An isoleucine on one of the target's strands sits where both halves of this interface meet. Its backbone pairs with a strand of the binder, while its side chain touches the binder's first helix. The target is a bacterial NAD(P)H-hydrate dehydratase, or part of one, and the binder is a 91-residue minibinder.

Target sequence: VFANLSQNQILIVDGGALTILARTSLSFPANQLILTPHQKEWEKLSGITIEKQKEDATASALTSFPQGTILVEKGPATRIWQVGQSDYYQLQ

Starting binder: GDDDDDDEEEFELRLARAFARVLEAAAAEEADDDDEITVTEFTLEVKGGDRVFRATLYVINGPPGLGTPEGLALLAAAFDSLGFNEISIRA

Co-folded model of the target and the binder:
């Protein structure tokens, strides 16, 4: 369904769909994907344990995702990462 | 940084920030034991300064109330809090 996103289409993936994505090969265009996992979902996607998510391990785990992919890492403080960048934005 | 050539990337980052606030305001609810994938489609047009950003958003398994008038109001409020001036959201 989403293999043919046009340039003005953005895919935001939340909930149980994240688990399905973790089991499939991703083939998305750059800069068109936003993932919004909570901590347990991010653990399934990345392999980073919930305890280690308190540390800044997410930047290197993101390198396996399409360029420009944005990760909304939901947790005690929500962090927003983008593939290709080394920093994050923390939601107030 | 990335001013002229990266405006679309900046828009996507601001969109992600707005959506994160919607997720925090909603009682986030996952349909994780379900084989069914739900899709909510939004057409979005926002203006910031001299630029108009238009996108079609496909939200996969988002919070259950997102496509309702109440959910659209939360999304619009999130964009407004980020300084966008004219926001049109259609589900």
């Amino acid at each position: 369904v989403f293999a043919n996103l046009s340039q003005n289409q953005i895919l935001i993936v939340d909930g149980g769909a994240l688990t399905i994505l973790a089991r499939t090969s991703l083939s998305f265009p750059a800069n068109q994907l936003i993932l919004t996992p909570h901590q347990k979902e991010w653990e399934k996607l990345s392999g980073i344990t919930i305890e280690k998510q308190k540390e800044d391990a997410t930047a290197s785990a993101l390198t396996s995702f399409p360029q420009g992919t944005i990760l909304v890492e939901k947790g005690p403080a929500t962090r927003i990462w983008q593939v290709g960048q080394s920093d994050y934005y923390q939601l107030q | 940084g990335d001013d002229d050539d990266d405006d679309e990337e900046e828009f996507e980052l601001r969109l992600a920030r707005a959506f994160a606030r919607v997720l925090e305001a909603a009682a986030a609810e996952e349909a994780d034991d379900d084989d069914e994938i739900t899709v909510t489609e939004f057409t979005l047009e926002v203006k910031g300064g001299d630029r108009v950003f238009r996108a079609t958003l496909y939200v996969i398994n988002g919070p259950p109330g997102l496509g309702t008038p109440e959910g659209l109001a939360l999304l619009a409020a999130a964009f407004d809090s980020l300084g966008f001036n004219e926001i049109s959201i259609r589900a």

Every structure and outcome here is a computed prediction, untested at the bench. Each candidate is compared with the parent sequence, meaning the best design up to that point.

Q: What does A16Y do in the binder's first helix?

A: It brings a large predicted loss. The binder's A16 rests against target I34 and I70, and with tyrosine there the complex can no longer be placed reliably. The likely cause is a ring too big for a space that fits a methyl group.

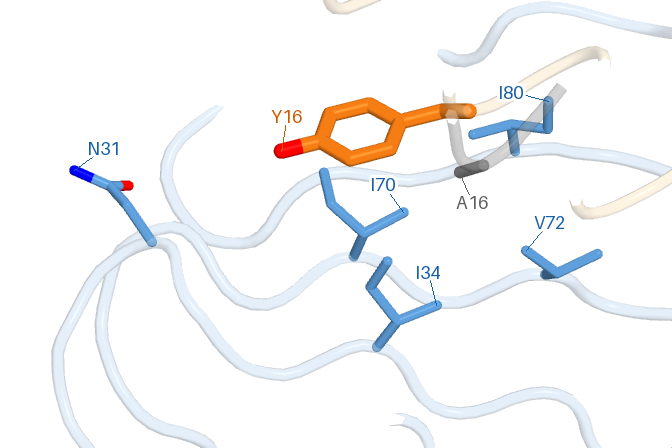
A16Y near target I34, I70 and V72, with the old side chain gray, the new one orange and target residues blue. Throughout, dashed lines are the polar contacts of just the one model drawn; the text goes by what most predictions agree on, which may be fewer bonds.

Q: How does E24K/E30I/I37V/L57K fare?

A: It ranks far lower, with no dependable binding arrangement. In the parent sequence, E24 hydrogen-bonds to target T78, E30 hydrogen-bonds to target H38, and I37 and L57 lean on target I20 and I10. Putting a charge against I10 looks costly, but any of these swaps could contribute.

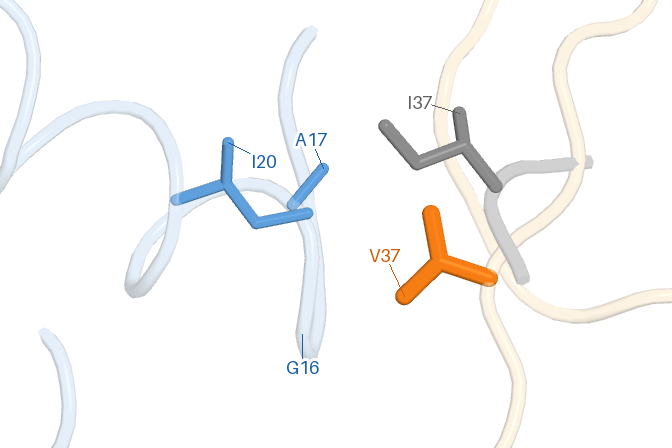
I37V beside target G16, A17 and I20.

Q: What about A16V?

A: This candidate is expected to be a much weaker binder. Valine is a modest step up from alanine, yet no convincing complex forms. Its branched side chain probably crowds target I34 and I70, and it also suits a helix less well.

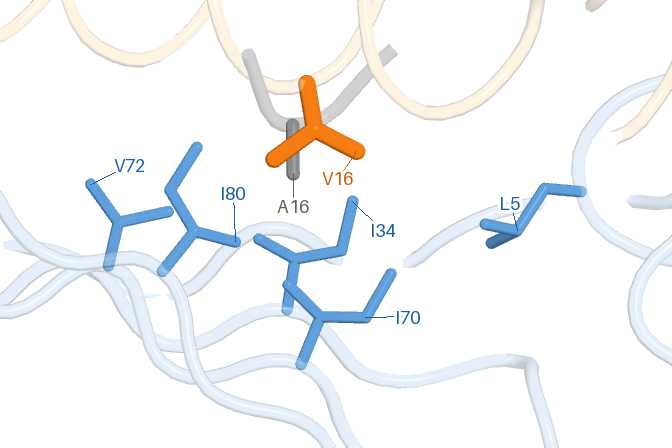
A16V among target I34, I70, V72 and I80.

Q: What comes of L15R/L23R/R54V/Y58F?

A: The predicted effect is strongly negative, leaving the binder's position uncertain. In the parent sequence, L15 covers target I10 and I34, and L23 meets target T36 and K74. Arginines would bring charge to a greasy patch and place like charge near K74. That is a plausible explanation, though it cannot be separated from the strand swaps at R54, which grazes target N8, and Y58, which lies on target F2 and Q9.

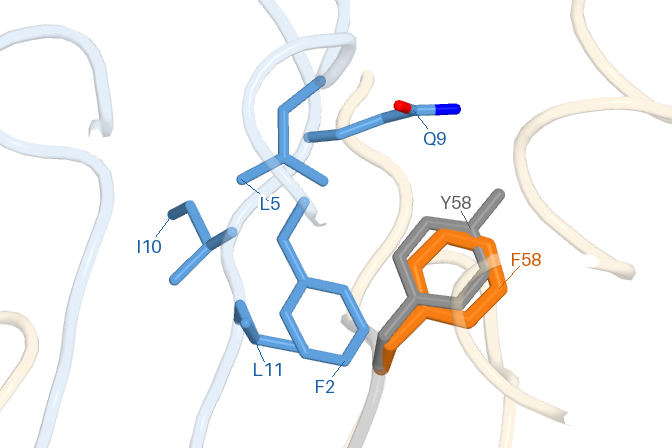
Y58F near target F2, Q9 and L11.

Q: And L15T/F19I/E24K/D32N?

A: It ranks far below the parent sequence, and no trustworthy complex emerges. The binder's L15 and F19 normally cover target I10, I34 and I12, so smaller, branched replacements may leave gaps. E24K also replaces the hydrogen-bond partner of target T78, while binder D32 has no lasting contact to lose.

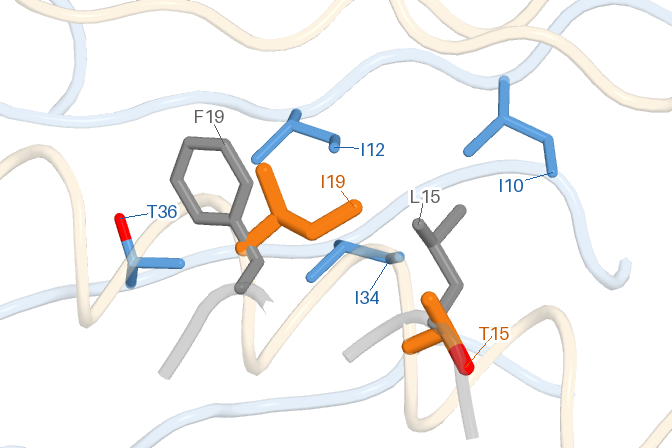
L15T/F19I overlaid on the parent's pose, with target I10, I12, I34 and T36.

Q: What happens with F19Y?

A: The result is a predicted gain. Like phenylalanine, the tyrosine packs against target I12, but it also touches target T36 and forms a hydrogen bond to target D14. The position seems to lie at the edge of the hydrophobic patch, where a ring with a polar tip can serve both kinds of neighbor. F19Y enters the parent sequence.

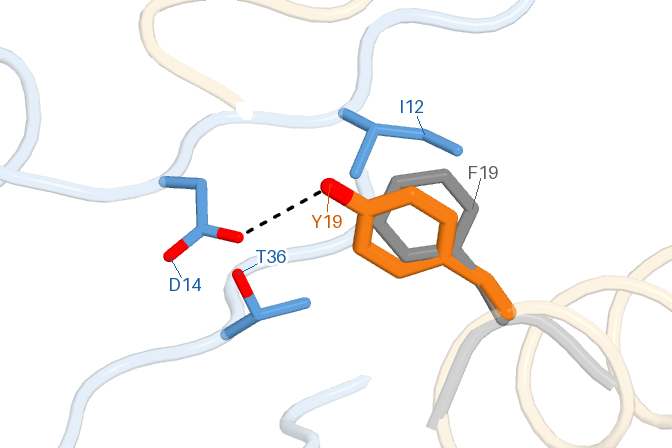
F19Y with target I12, D14 and T36.

Q: Where does E9K/L23E/I60V/G62L land?

A: Far lower in the ranking, without a settled pose. The binder's I60 pairs its backbone with target I12 and D14 and spreads its side chain over target F2, L11, V13 and A17. Valine may fill that space poorly, and L23E puts a charge where leucine met target T36 and K74. Binder E9 and G62 only brush the target, but no single swap can be blamed.

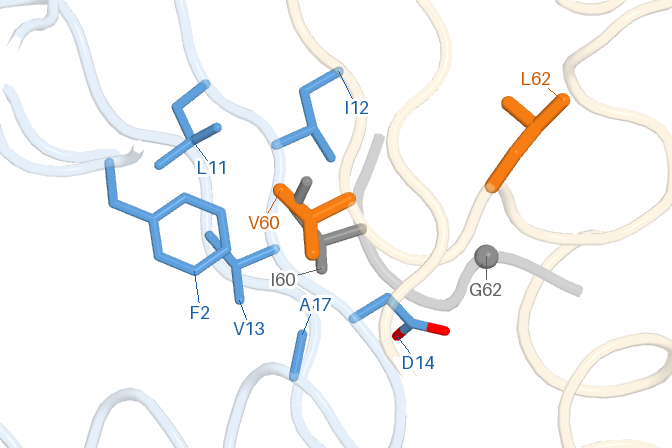
I60V/G62L near target F2, L11, V13, D14 and A17.

Q: What is the effect of R17K/E24V/Y58F/V59E?

A: A large loss is predicted, and the docking becomes unreliable. V59E is a reasonable suspect, since it sets a carboxylate where valine met target I12. The candidate also alters R17's contact with target I80 and Y89 and removes the groups on E24 and Y58 that bond to target T78 and Q9, so the cause stays open.

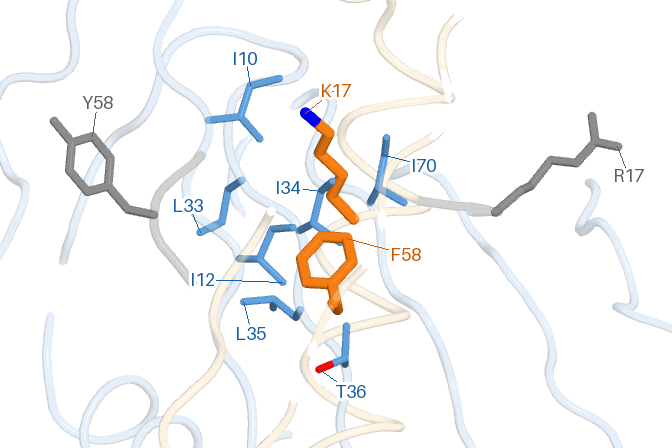
Y58F/R17K overlaid on the parent's pose, with target residues including I10, I12, I34 and I70.

Q: How about E12K/L15V/E24I/G62R?

A: It is expected to bind far more weakly, and no clear pose is found. The swaps reverse the charge beside target N31, shorten the leucine on target I10 and I34, give up the hydrogen bond to target T78, and add bulk near target D14. Their individual costs are unknown.

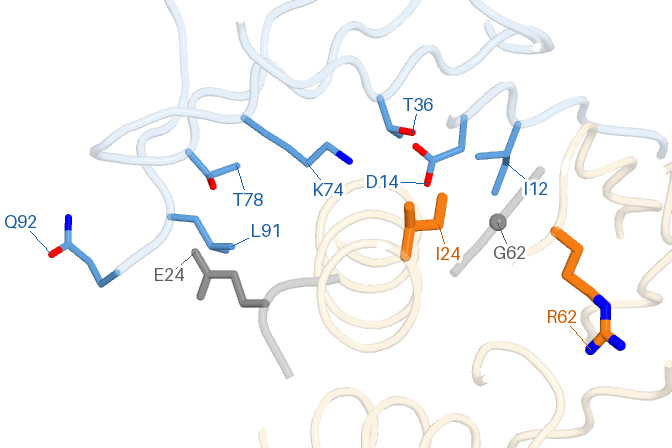
E24I/G62R overlaid on the parent's pose, with target D14, K74, T78 and L91.

Q: What does E9S/A20T/L23D/T56V do?

A: Its predicted effect is sharply negative, with no credible complex. L23D trades the leucine on target T36 and K74 for a short, charged residue that is poor in helices. A20T adds bulk where alanine just reaches target V72, T78, I80 and L91. Binder E9 makes little contact, and T56 bonds to target N8 and I10 through backbone atoms that valine retains, so the old contacts say little about those swaps.

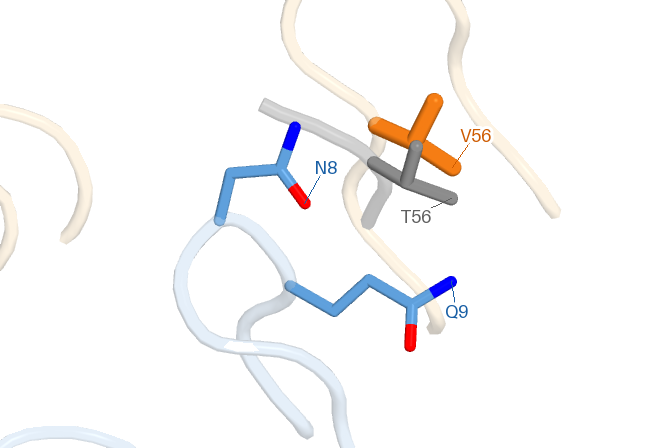
T56V beside target N8 and Q9.

Q: What follows from E12L?

A: This candidate is expected to be a stronger binder. The glutamate packs only against target N31, whereas leucine keeps that contact and reaches target I10, I34 and I70, apparently extending the helix's hydrophobic face. Elsewhere, binder E8 picks up target N31, while binder L13, L23 and I60 lose touch with target Q82, K74 and V13, respectively. E12L is carried forward.

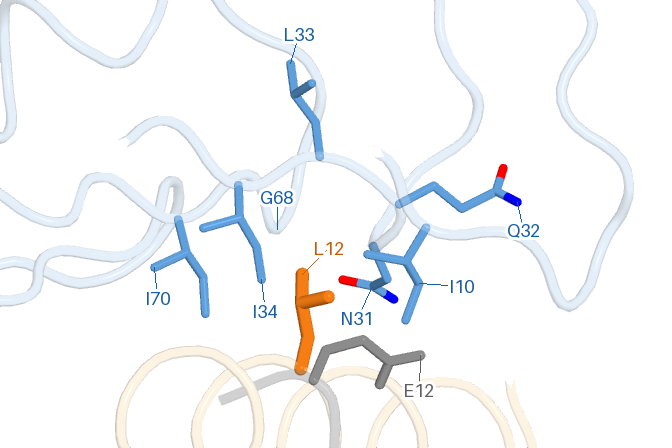
E12L among target I10, N31, I34 and I70.

Q: Does the charge reversal R17E matter?

A: The ranking is essentially unchanged. Glutamate still lies against target I80 and Y89, although arginine's hydrogen bond to Y89 disappears, as does binder E24's contact with target L91. Neither that bond nor the positive charge seems essential. The parent sequence keeps R17.

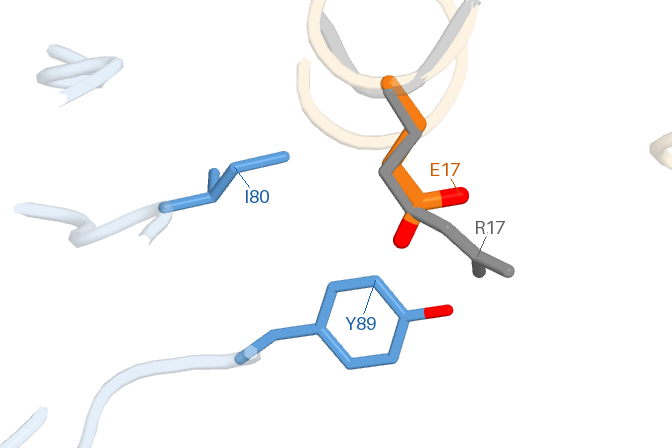
R17E next to target I80 and Y89.

Q: How does D2P/E8R/E9R/Y58F turn out?

A: It ranks higher. The binder's R8 keeps the contact with target N31 and adds target Q7, while R9 settles against target Q82, which glutamate only skimmed. F58 gives up tyrosine's hydrogen bond to target Q9 but still packs there, now touches target F2, and preserves the strand pairing. Binder position 2 stays clear of the target.

The longer reach of the arginines may help, though no swap can take the credit alone. Y58F also appears in earlier losing candidates, so it is evidently tolerable in the right company. All four swaps join the parent sequence.

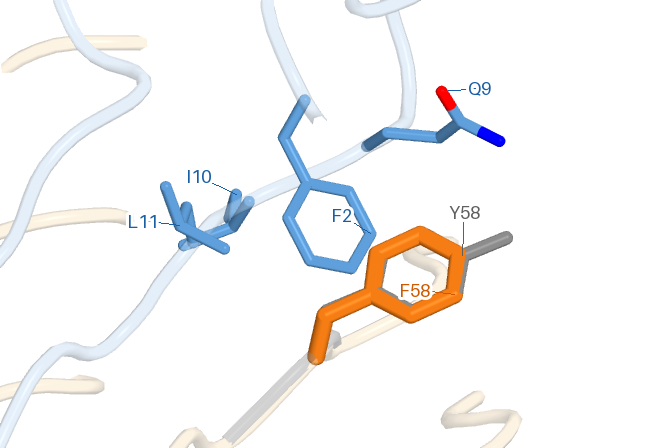
Y58F with target F2, Q9, I10 and L11.

Q: What does D5E change?

A: The predicted effect is about neutral. The binder's D5 makes a backbone hydrogen bond to target N31, and E5 only grazes that residue. This peripheral bond appears to count for little, and D5 stays.

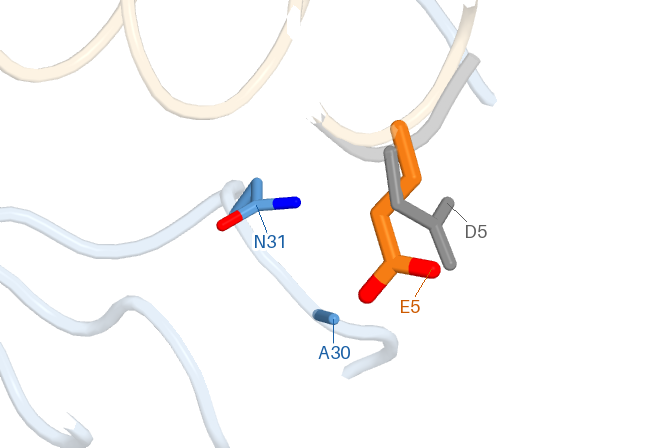
D5E near target A30 and N31.

Q: What is the verdict on A16L?

A: It is a large predicted loss, with no reliable placement on the target. Leucine is hydrophobic and comfortable in helices, so its result, alongside those of tyrosine and valine, points to size. The binder's helix probably passes too close to target I34 and I70 to admit much more than alanine.

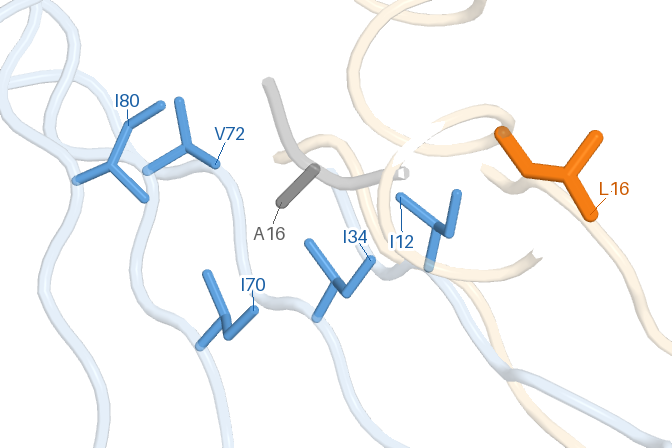
A16L overlaid on the parent's pose, with target I12, I34, I70, V72 and I80.

Q: What about R8H/A16E/Y19L/P63I?

A: It ranks much lower and yields no well-defined complex. A16E pushes both bulk and charge toward target I34 and I70, which fits the other results at this position. However, Y19L also removes the ring on target I12 and T36, and R8H shortens the residue beside target Q7 and N31. Binder P63 has no persistent contact.

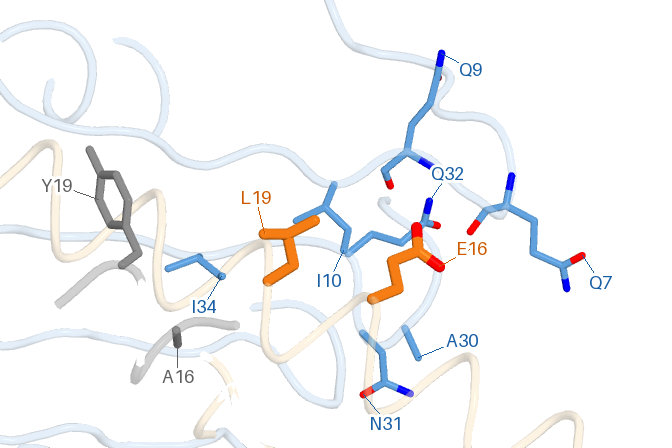
A16E/Y19L overlaid on the parent's pose, with target residues including I10, N31 and I34.

The best design overall carries D2P/E8R/E9R/E12L/F19Y/Y58F. It ranks far above the start, and its interface is predicted with confidence.

Final binder: GPDDDDDRREFLLRLARAYARVLEAAAAEEADDDDEITVTEFTLEVKGGDRVFRATLFVINGPPGLGTPEGLALLAAAFDSLGFNEISIRA

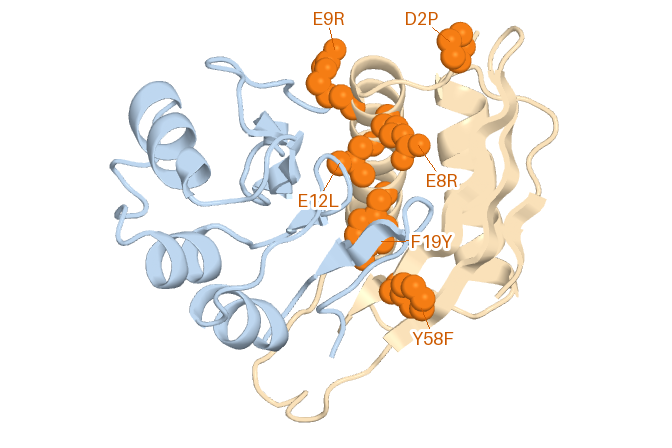
The final complex, with the target pale blue, the binder pale orange and side chains that differ from the start as orange spheres.

The predictions favor a binder that pairs a strand with the target and lays a close-fitting helix beside it. On that strand, binder T56, F58 and I60 make backbone bonds along target N8 to D14, while L57, F58, V59 and I60 supply hydrophobic side chains for target F2, I10, L11 and I12.

On the helix, the clearest preferences are leucine at 12 for target I10, I34 and I70, alanine at 16 against target I34 and I70, and tyrosine at 19 over target I12 and T36. The tyrosine's bond to target D14 is absent from the final model, so its packing may be the more durable feature. Binder L15, L23 and E24 look worth keeping, though they are only ever changed in groups. At the rim, arginines at binder positions 8 and 9 fit well, and positions 5 and 17 each tolerate glutamate.

Above all, the predictions argue against enlarging binder position 16. More tentatively, they also discourage shrinking or charging the side chains that cover the target's hydrophobic strands.